Minibinder variants against a bacterial nucleotidyltransferase family protein

Target sequence: MSQQELLKRVVQTLDDSGIQYMLTGSVVSSLQGEPRSTHDIDIIVAIEQASALDLVEAFASADYYLSQESILDAIIHRGMFNLIDVNTGDKVDFWILTDEPFDCSRFERKYTEKVMGLQIAVSSPEDTILAKLNWAKLSGGSEKQFIDALRVFEVQFEKLDLTYLGLWAQELGVEQMLDKLQDEAETL

Starting binder sequence: LNVDGLTEEEFQELFREVRREFKRLGKSHEALLDVFLLAYFQYHDEEDEEDEEDREFRERYRR

Modelled complex:
């Protein structure tokens, strides 16, 4: 199964199960800015233990690996679990929605994009920038994450809420990175 | 859209050109995203080390 078909099936399954989710990471920053050579699919999910079985049953075929124990462990620890396409080795990483203020804010602000016949809930451009800058900070200054944020900022500039960006950059401790990003951005 | 054999820099420059051209021609937002998603999953750069950095961040985040 192609990664595009895998993403489609995952999104349809989450919708059919009533599981709220938000596509995030490099797929979203690529759509909103510029792609990189990456194959990761990252999804934040608001899933409870009662829904874990629904997800496992939807992927019960021998074509997939999805552990109910891993889902339950991720829910308890606010961690992550993955789905693996056994035939391709392609992964989908699911991150449990946390109660951290930024995580709650970005999940509330998610919006729907129409792409390839899909309607996909995605992180806002502002929150994509902030998450990438926060990731860059936590990973010791990753240039790749910073560049991802820079390209989203440049492409989306006319629609960005700069006040929102500034406020959350302070809360996350990435205000200097946001200043650098604004200095480097080519928005013409 | 042919992405075979491009370096990551060439791949990114192609997307900048596509975005500029779609804007110039008045193409829809959805049409642009359709092209980007298709190319995103088709492109492979065998020199890419990105997974290692992402993996390290994910491991820190979990802890």
């Amino acid at each position: 199964m192609s990664q595009q078909e895998l993403l489609k099936r995952v999104v349809q399954t989450l919708d059919d199960s009533g599981i709220q989710y938000m596509l995030t990471g490099s797929v979203v920053s690529s759509l909103q800015g510029e792609p990189r050579s990456t194959h990761d699919i990252d999804i934040i999910v608001a899933i409870e233990q009662a829904s874990a079985l629904d997800l496992v049953e939807a992927f019960a075929s021998a074509d997939y690996y999805l552990s109910q124990e891993s889902i339950l462990d991720a829910i308890i620890h606010r961690g992550m679990f993955n789905l693996i396409d056994v035939n391709t080795g392609d992964k989908v990483d699911f991150w449990i929605l946390t109660d951290e203020p930024f995580d709650c804010s970005r999940f509330e602000r998610k919006y729907t994009e129409k792409v390839m016949g899909l309607q996909i809930a995605v992180s806002s451009p502002e929150d994509t920038i902030l998450a990438k800058l926060n990731w860059a900070k936590l990973s010791g200054g990753s240039e790749k994450q910073f560049i991802d944020a820079l390209r989203v900022f440049e492409v989306q500039f006319e629609k960005l809420d700069l006040t929102y960006l500034g406020l959350w950059a302070q809360e996350l401790g990435v205000e200097q990175m946001l200043d650098k990003l604004q200095d480097e951005a080519e928005t013409l | 859209l042919n992405v075979d054999g491009l370096t990551e820099e060439e791949f990114q420059e192609l997307f900048r050109e596509v975005r500029r051209e779609f804007k110039r021609l008045g193409k829809s937002h959805e049409a642009l995203l359709d092209v980007f998603l298709l190319a995103y999953f088709q492109y492979h750069d065998e020199e890419d080390e990105e997974d290692e950095e992402d993996r390290e961040f994910r491991e820190r985040y979990r802890r």

All structures and binding effects here, however plausible, are computed predictions rather than measurements.

1. Does Phe57Ile lower binding relative to the starting binder, the first baseline? Result: No, predicted binding holds about steady, and the baseline stays. Neither version of this helix 3 position yields a reliable model of the complex, so contacts cannot explain the tie.

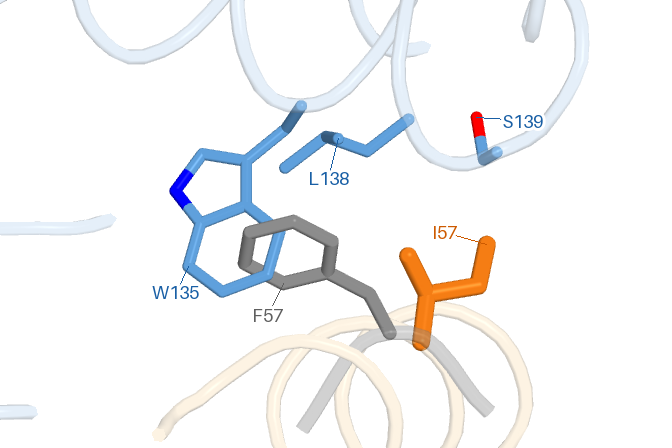
Phe57Ile with target Trp135, Leu138 and Ser139; close-ups show the old side chain in gray, the new one in orange and target residues in blue. Throughout, dashed lines are the polar contacts of just the one model drawn; the text follows the consensus of the predictions, so the two can differ.

2. What is the expected effect of Asp45Gly? Result: It is expected to enhance binding greatly, and the variant becomes the baseline. The binder now takes a well-defined position, with the backbone of its loop residue Gly45 hydrogen-bonding to target Ser37. Glycine's flexibility may allow a loop shape that aspartate disfavors.

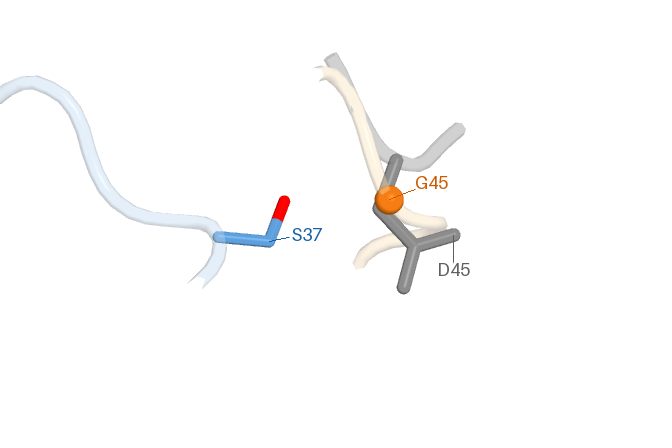
Asp45Gly with target Ser37.

3. Is the Glu8Pro variant at least as good as the baseline? Result: Yes, it roughly matches it in predicted binding, but is not adopted. Glu8, in helix 1, hydrogen-bonds to the backbone of target Ser37, whereas proline makes no lasting contact. That bond therefore seems dispensable.

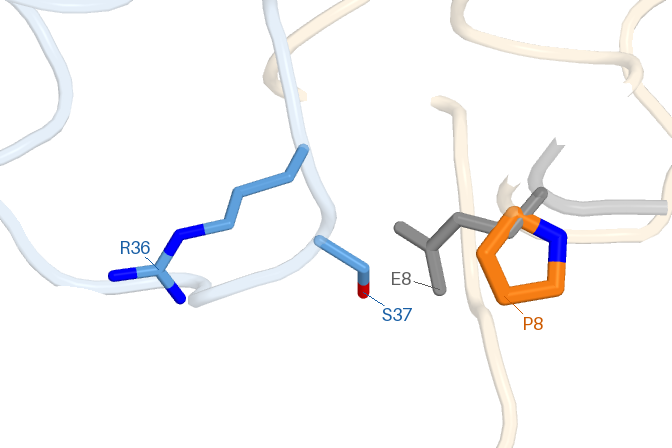
Glu8Pro with target Arg36 and Ser37.

4. Does Phe11Gly strengthen the binder's hold? Result: No, predicted binding gets much weaker. Phe11, in helix 1, rests against target Pro35 and Arg36. Glycine loses both contacts, and binder Tyr40 loses interactions with target Val27, Thr38 and His39. Removing the ring, and perhaps loosening the helix, appears to unsettle the neighboring interface.

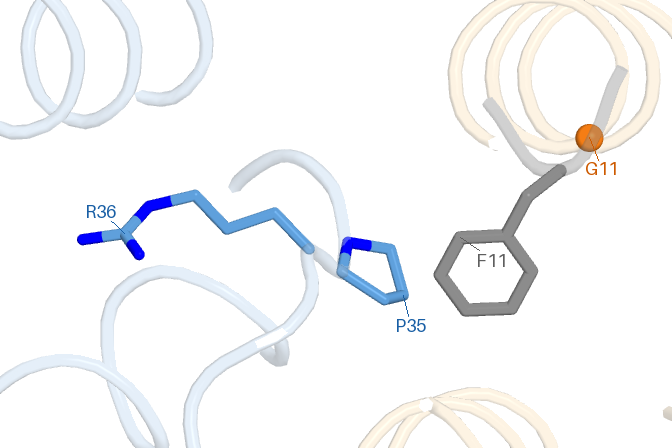
Phe11Gly with target Pro35 and Arg36.

5. Should Asp54Ala be carried forward? Result: No, it is predicted to undermine binding severely. Asp54, in helix 3, hydrogen-bonds to target Trp135 while lying near the like charge of target Asp40. With alanine, the binder cannot be placed reliably, suggesting that the bond outweighs any repulsion.

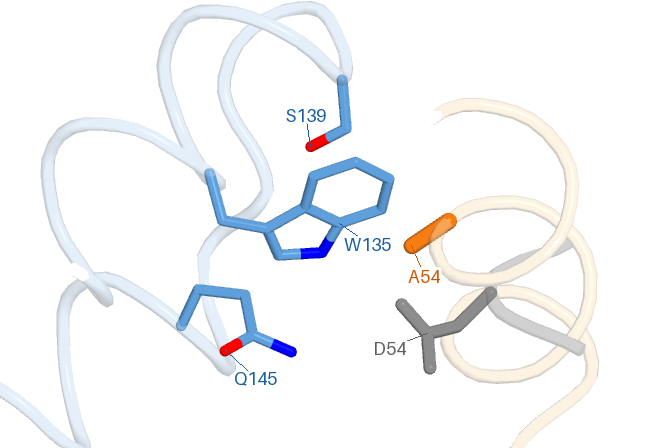
Asp54Ala with target Trp135, Ser139 and Gln145.

6. Judge the His29Asp variant: does binding drop? Result: Yes, predicted binding drops. His29, in helix 2, hydrogen-bonds to target Glu113, while aspartate finds no stable partner. A shorter, negatively charged side chain is probably a poor match for that glutamate.

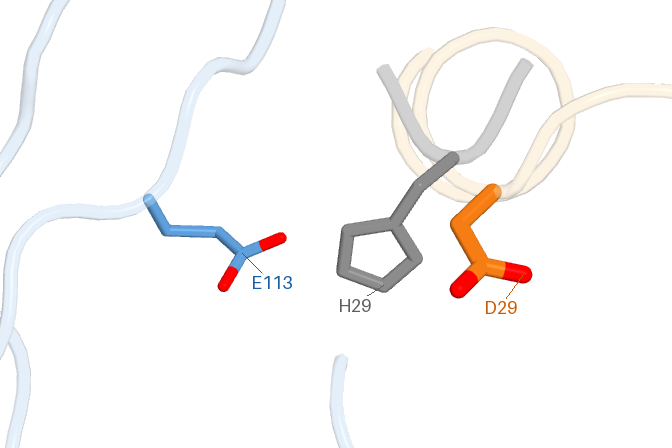
His29Asp with target Glu113.

7. In short, what should we expect from Phe41Arg? Result: It is expected to diminish binding sharply. Phe41, in helix 2, nestles among target Gln3, Gln4, Leu7 and Ile41, and the arginine variant has no dependable placement. This partly nonpolar patch likely resists burying a charge.

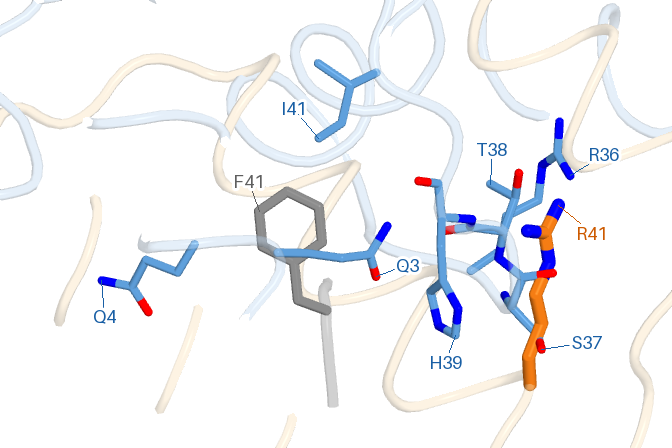
Phe41Arg laid onto the earlier design's pose, with target Gln3, Gln4, Arg36 to His39, and Ile41.

8. With the baseline as the bar, does Arg19Ser clear it? Result: No, its predicted binding falls short. From helix 1, Arg19 hydrogen-bonds to the backbone of target Gly33 and leans on target Val155. Serine, presumably too short, does neither. Binder Gln12 gains contacts with target Glu34 and Pro35, but binder Phe11, Arg16 and Tyr40 each give up some contact.

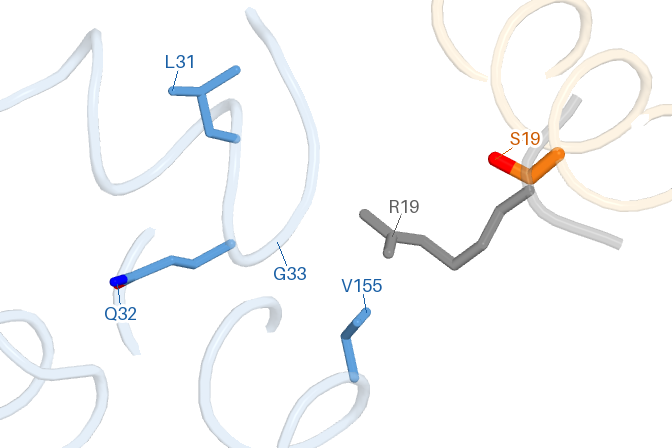
Arg19Ser with target Leu31, Gln32, Gly33 and Val155.

9. Does Glu8Leu tighten the binder's grip? Result: Yes, it strengthens predicted binding, and the variant becomes the baseline. This helix 1 position trades its hydrogen bond to target Ser37 for packing against target Arg36, whose long carbon stem plausibly suits leucine. Nearby changes may contribute too: binder Gln12 engages target Pro35, and binder Phe41 reaches target His39, although binder Phe11, Phe36 and Tyr40 lose some packing.

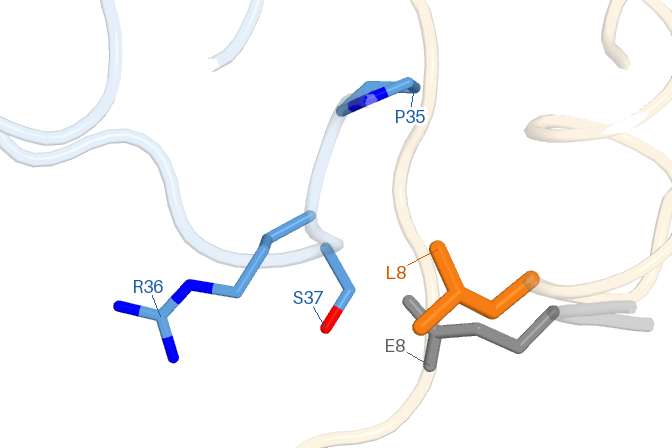
Glu8Leu with target Pro35, Arg36 and Ser37.

10. Is Phe36Ile worth including? Result: It is optional, as predicted binding is essentially unaffected, and the baseline keeps Phe36. In helix 2, phenylalanine only grazes target Leu31, while isoleucine sits against it. Binder Gln12 meanwhile stops packing against target Pro35, so the gain and loss may cancel.

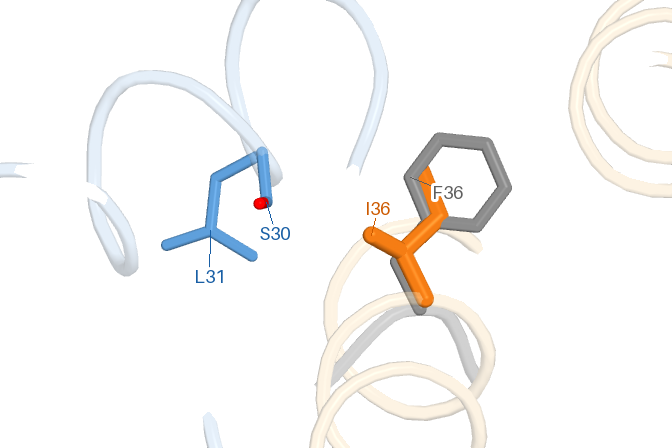
Phe36Ile with target Ser30 and Leu31.

11. Consider Phe41Leu: does binding fall? Result: Yes, predicted binding falls steeply. In the baseline, this helix 2 ring touches target Gln3, Gln4, Leu7, Val27, His39 and Ile41. With leucine, no trustworthy bound arrangement emerges. Taken with the arginine result, this suggests that the site needs the ring's size and shape as well as its nonpolar character.

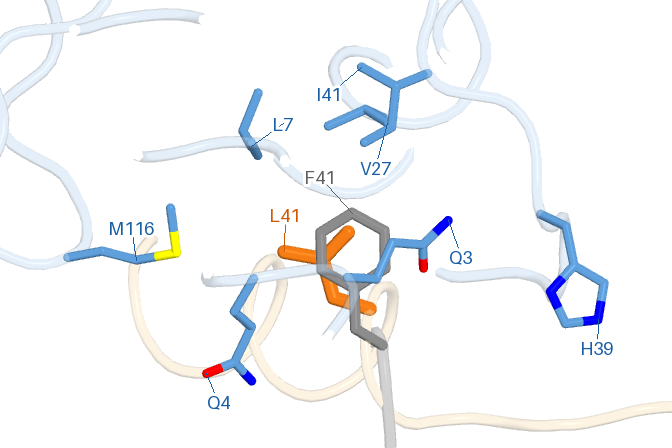
Phe41Leu with target Gln3, Gln4, Leu7, Val27, His39, Ile41 and Met116.

12. How is Leu37Pro expected to affect binding? Result: It is expected to diminish binding greatly. Leu37, in helix 2, lies against target Leu31, Val115 and Met116, and proline keeps none of these contacts. The binder shifts, gaining contacts through its Phe15 and His29 but losing others through its Leu8, Gln12 and Arg19. Proline probably distorts the helix besides vacating a hydrophobic patch.

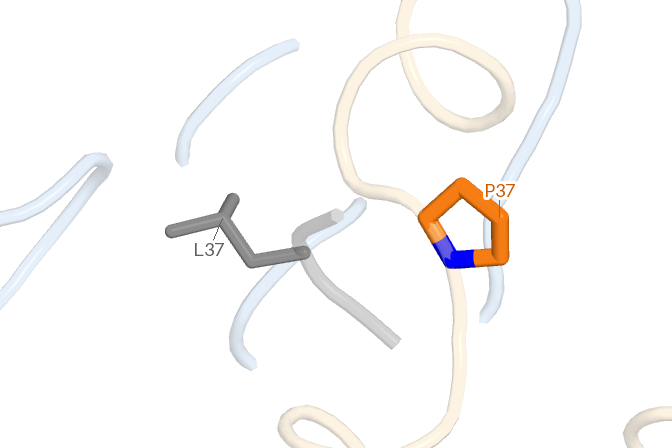
Leu37Pro with the old binder laid onto the new pose and no target residue near enough to draw.

13. Does Glu50Ile at least match the baseline? Result: No, it falls short in predicted binding. Glu50, in helix 3, hydrogen-bonds to target Ser142 and the backbone of target Glu143 and Lys144. Isoleucine's side chain cannot form such bonds and only touches Lys144, which likely explains the decline. Binder Arg62 and Arg63 also lose their contacts with the target stretch from Arg78 to Met80.

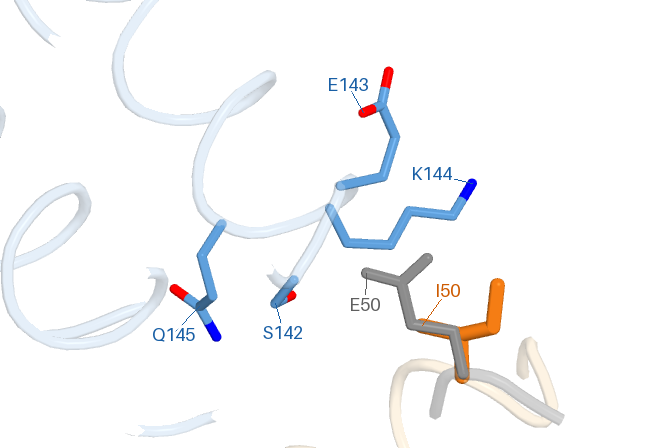
Glu50Ile with target Ser142, Glu143, Lys144 and Gln145.

14. Does Leu38Ala make the binder hold on more firmly? Result: Yes, modelled binding strengthens, and the variant becomes the baseline. Both leucine and alanine merely brush target Gln4 from helix 2, so their own contacts do not explain the gain. Binder Leu37, however, now meets Gln4, perhaps because a smaller neighbor lets it settle closer.

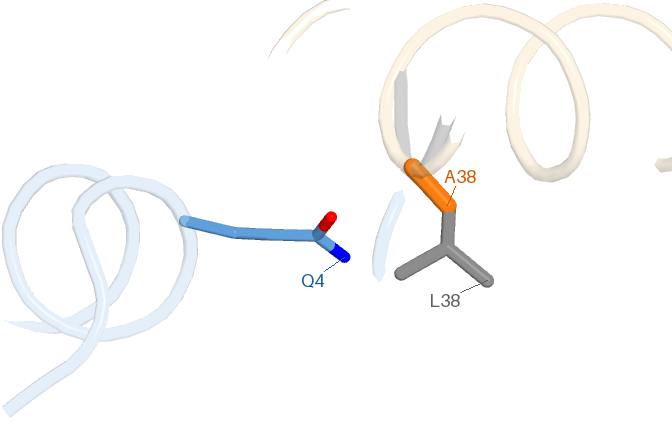
Leu38Ala with target Gln4.

15. Should Phe57Tyr go into the design? Result: No, it is predicted to undermine binding. Both rings rest on target Trp135, Leu138 and Ser139 from helix 3. With tyrosine, however, binder Tyr61 loses target Trp135 and binder Leu37 loses target Gln4. The added hydroxyl may disturb the wider fit, costing more than is gained as binder Arg16 moves clear of the like-charged target Arg151.

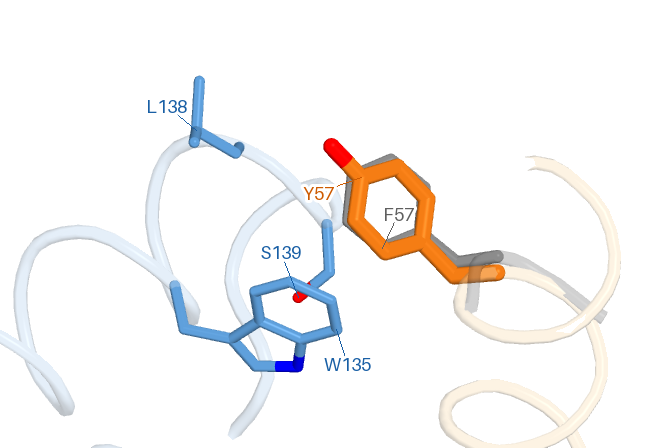
Phe57Tyr with target Trp135, Leu138 and Ser139.

The best design of the series carries the substitutions Glu8Leu + Leu38Ala + Asp45Gly. It has a confidently modelled interface and is predicted to bind far better than the start.

Final binder sequence: LNVDGLTLEEFQELFREVRREFKRLGKSHEALLDVFLAAYFQYHGEEDEEDEEDREFRERYRR

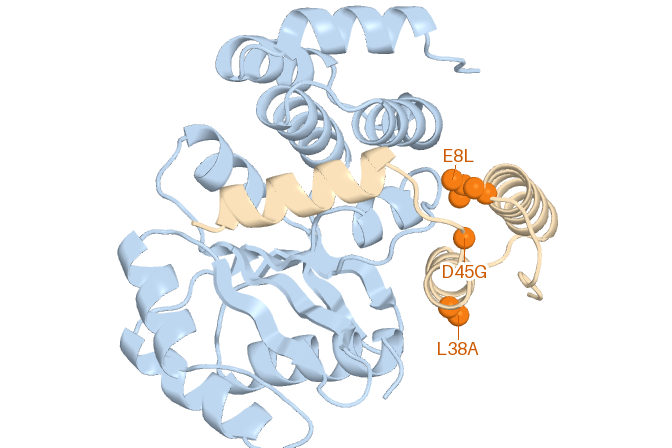
The whole final complex, with the target in pale blue, the binder in pale orange and the side chains that differ from the start as orange spheres.

What does this target want from a binder? The predictions favor hydrophobic anchors on helix 2: Leu37 against target Leu31, Val115 and Met116, and the Phe41 ring beside target Leu7 and Ile41. They also favor a small residue at binder position 38, and His29 as a hydrogen-bond partner for target Glu113. Binder position 36 accepts either phenylalanine or isoleucine.

On helix 1, they favor nonpolar Leu8 and Phe11 against target Arg36 and Pro35, with the long Arg19 reaching the target backbone. In the binder's loop, they strongly prefer glycine to aspartate at position 45, possibly for its flexibility, since its bond to target Ser37 is not among the final contacts. On helix 3, they favor the hydrogen-bonding carboxylates of Glu50, at target Ser142 to Lys144, and Asp54, at target Trp135, along with phenylalanine over tyrosine at position 57.

The predictions argue against stripping or reshaping the binder's aromatic anchors, putting a charge at position 41 or proline at position 37, and giving up the hydrogen bonds of its Arg19, His29, Glu50 and Asp54.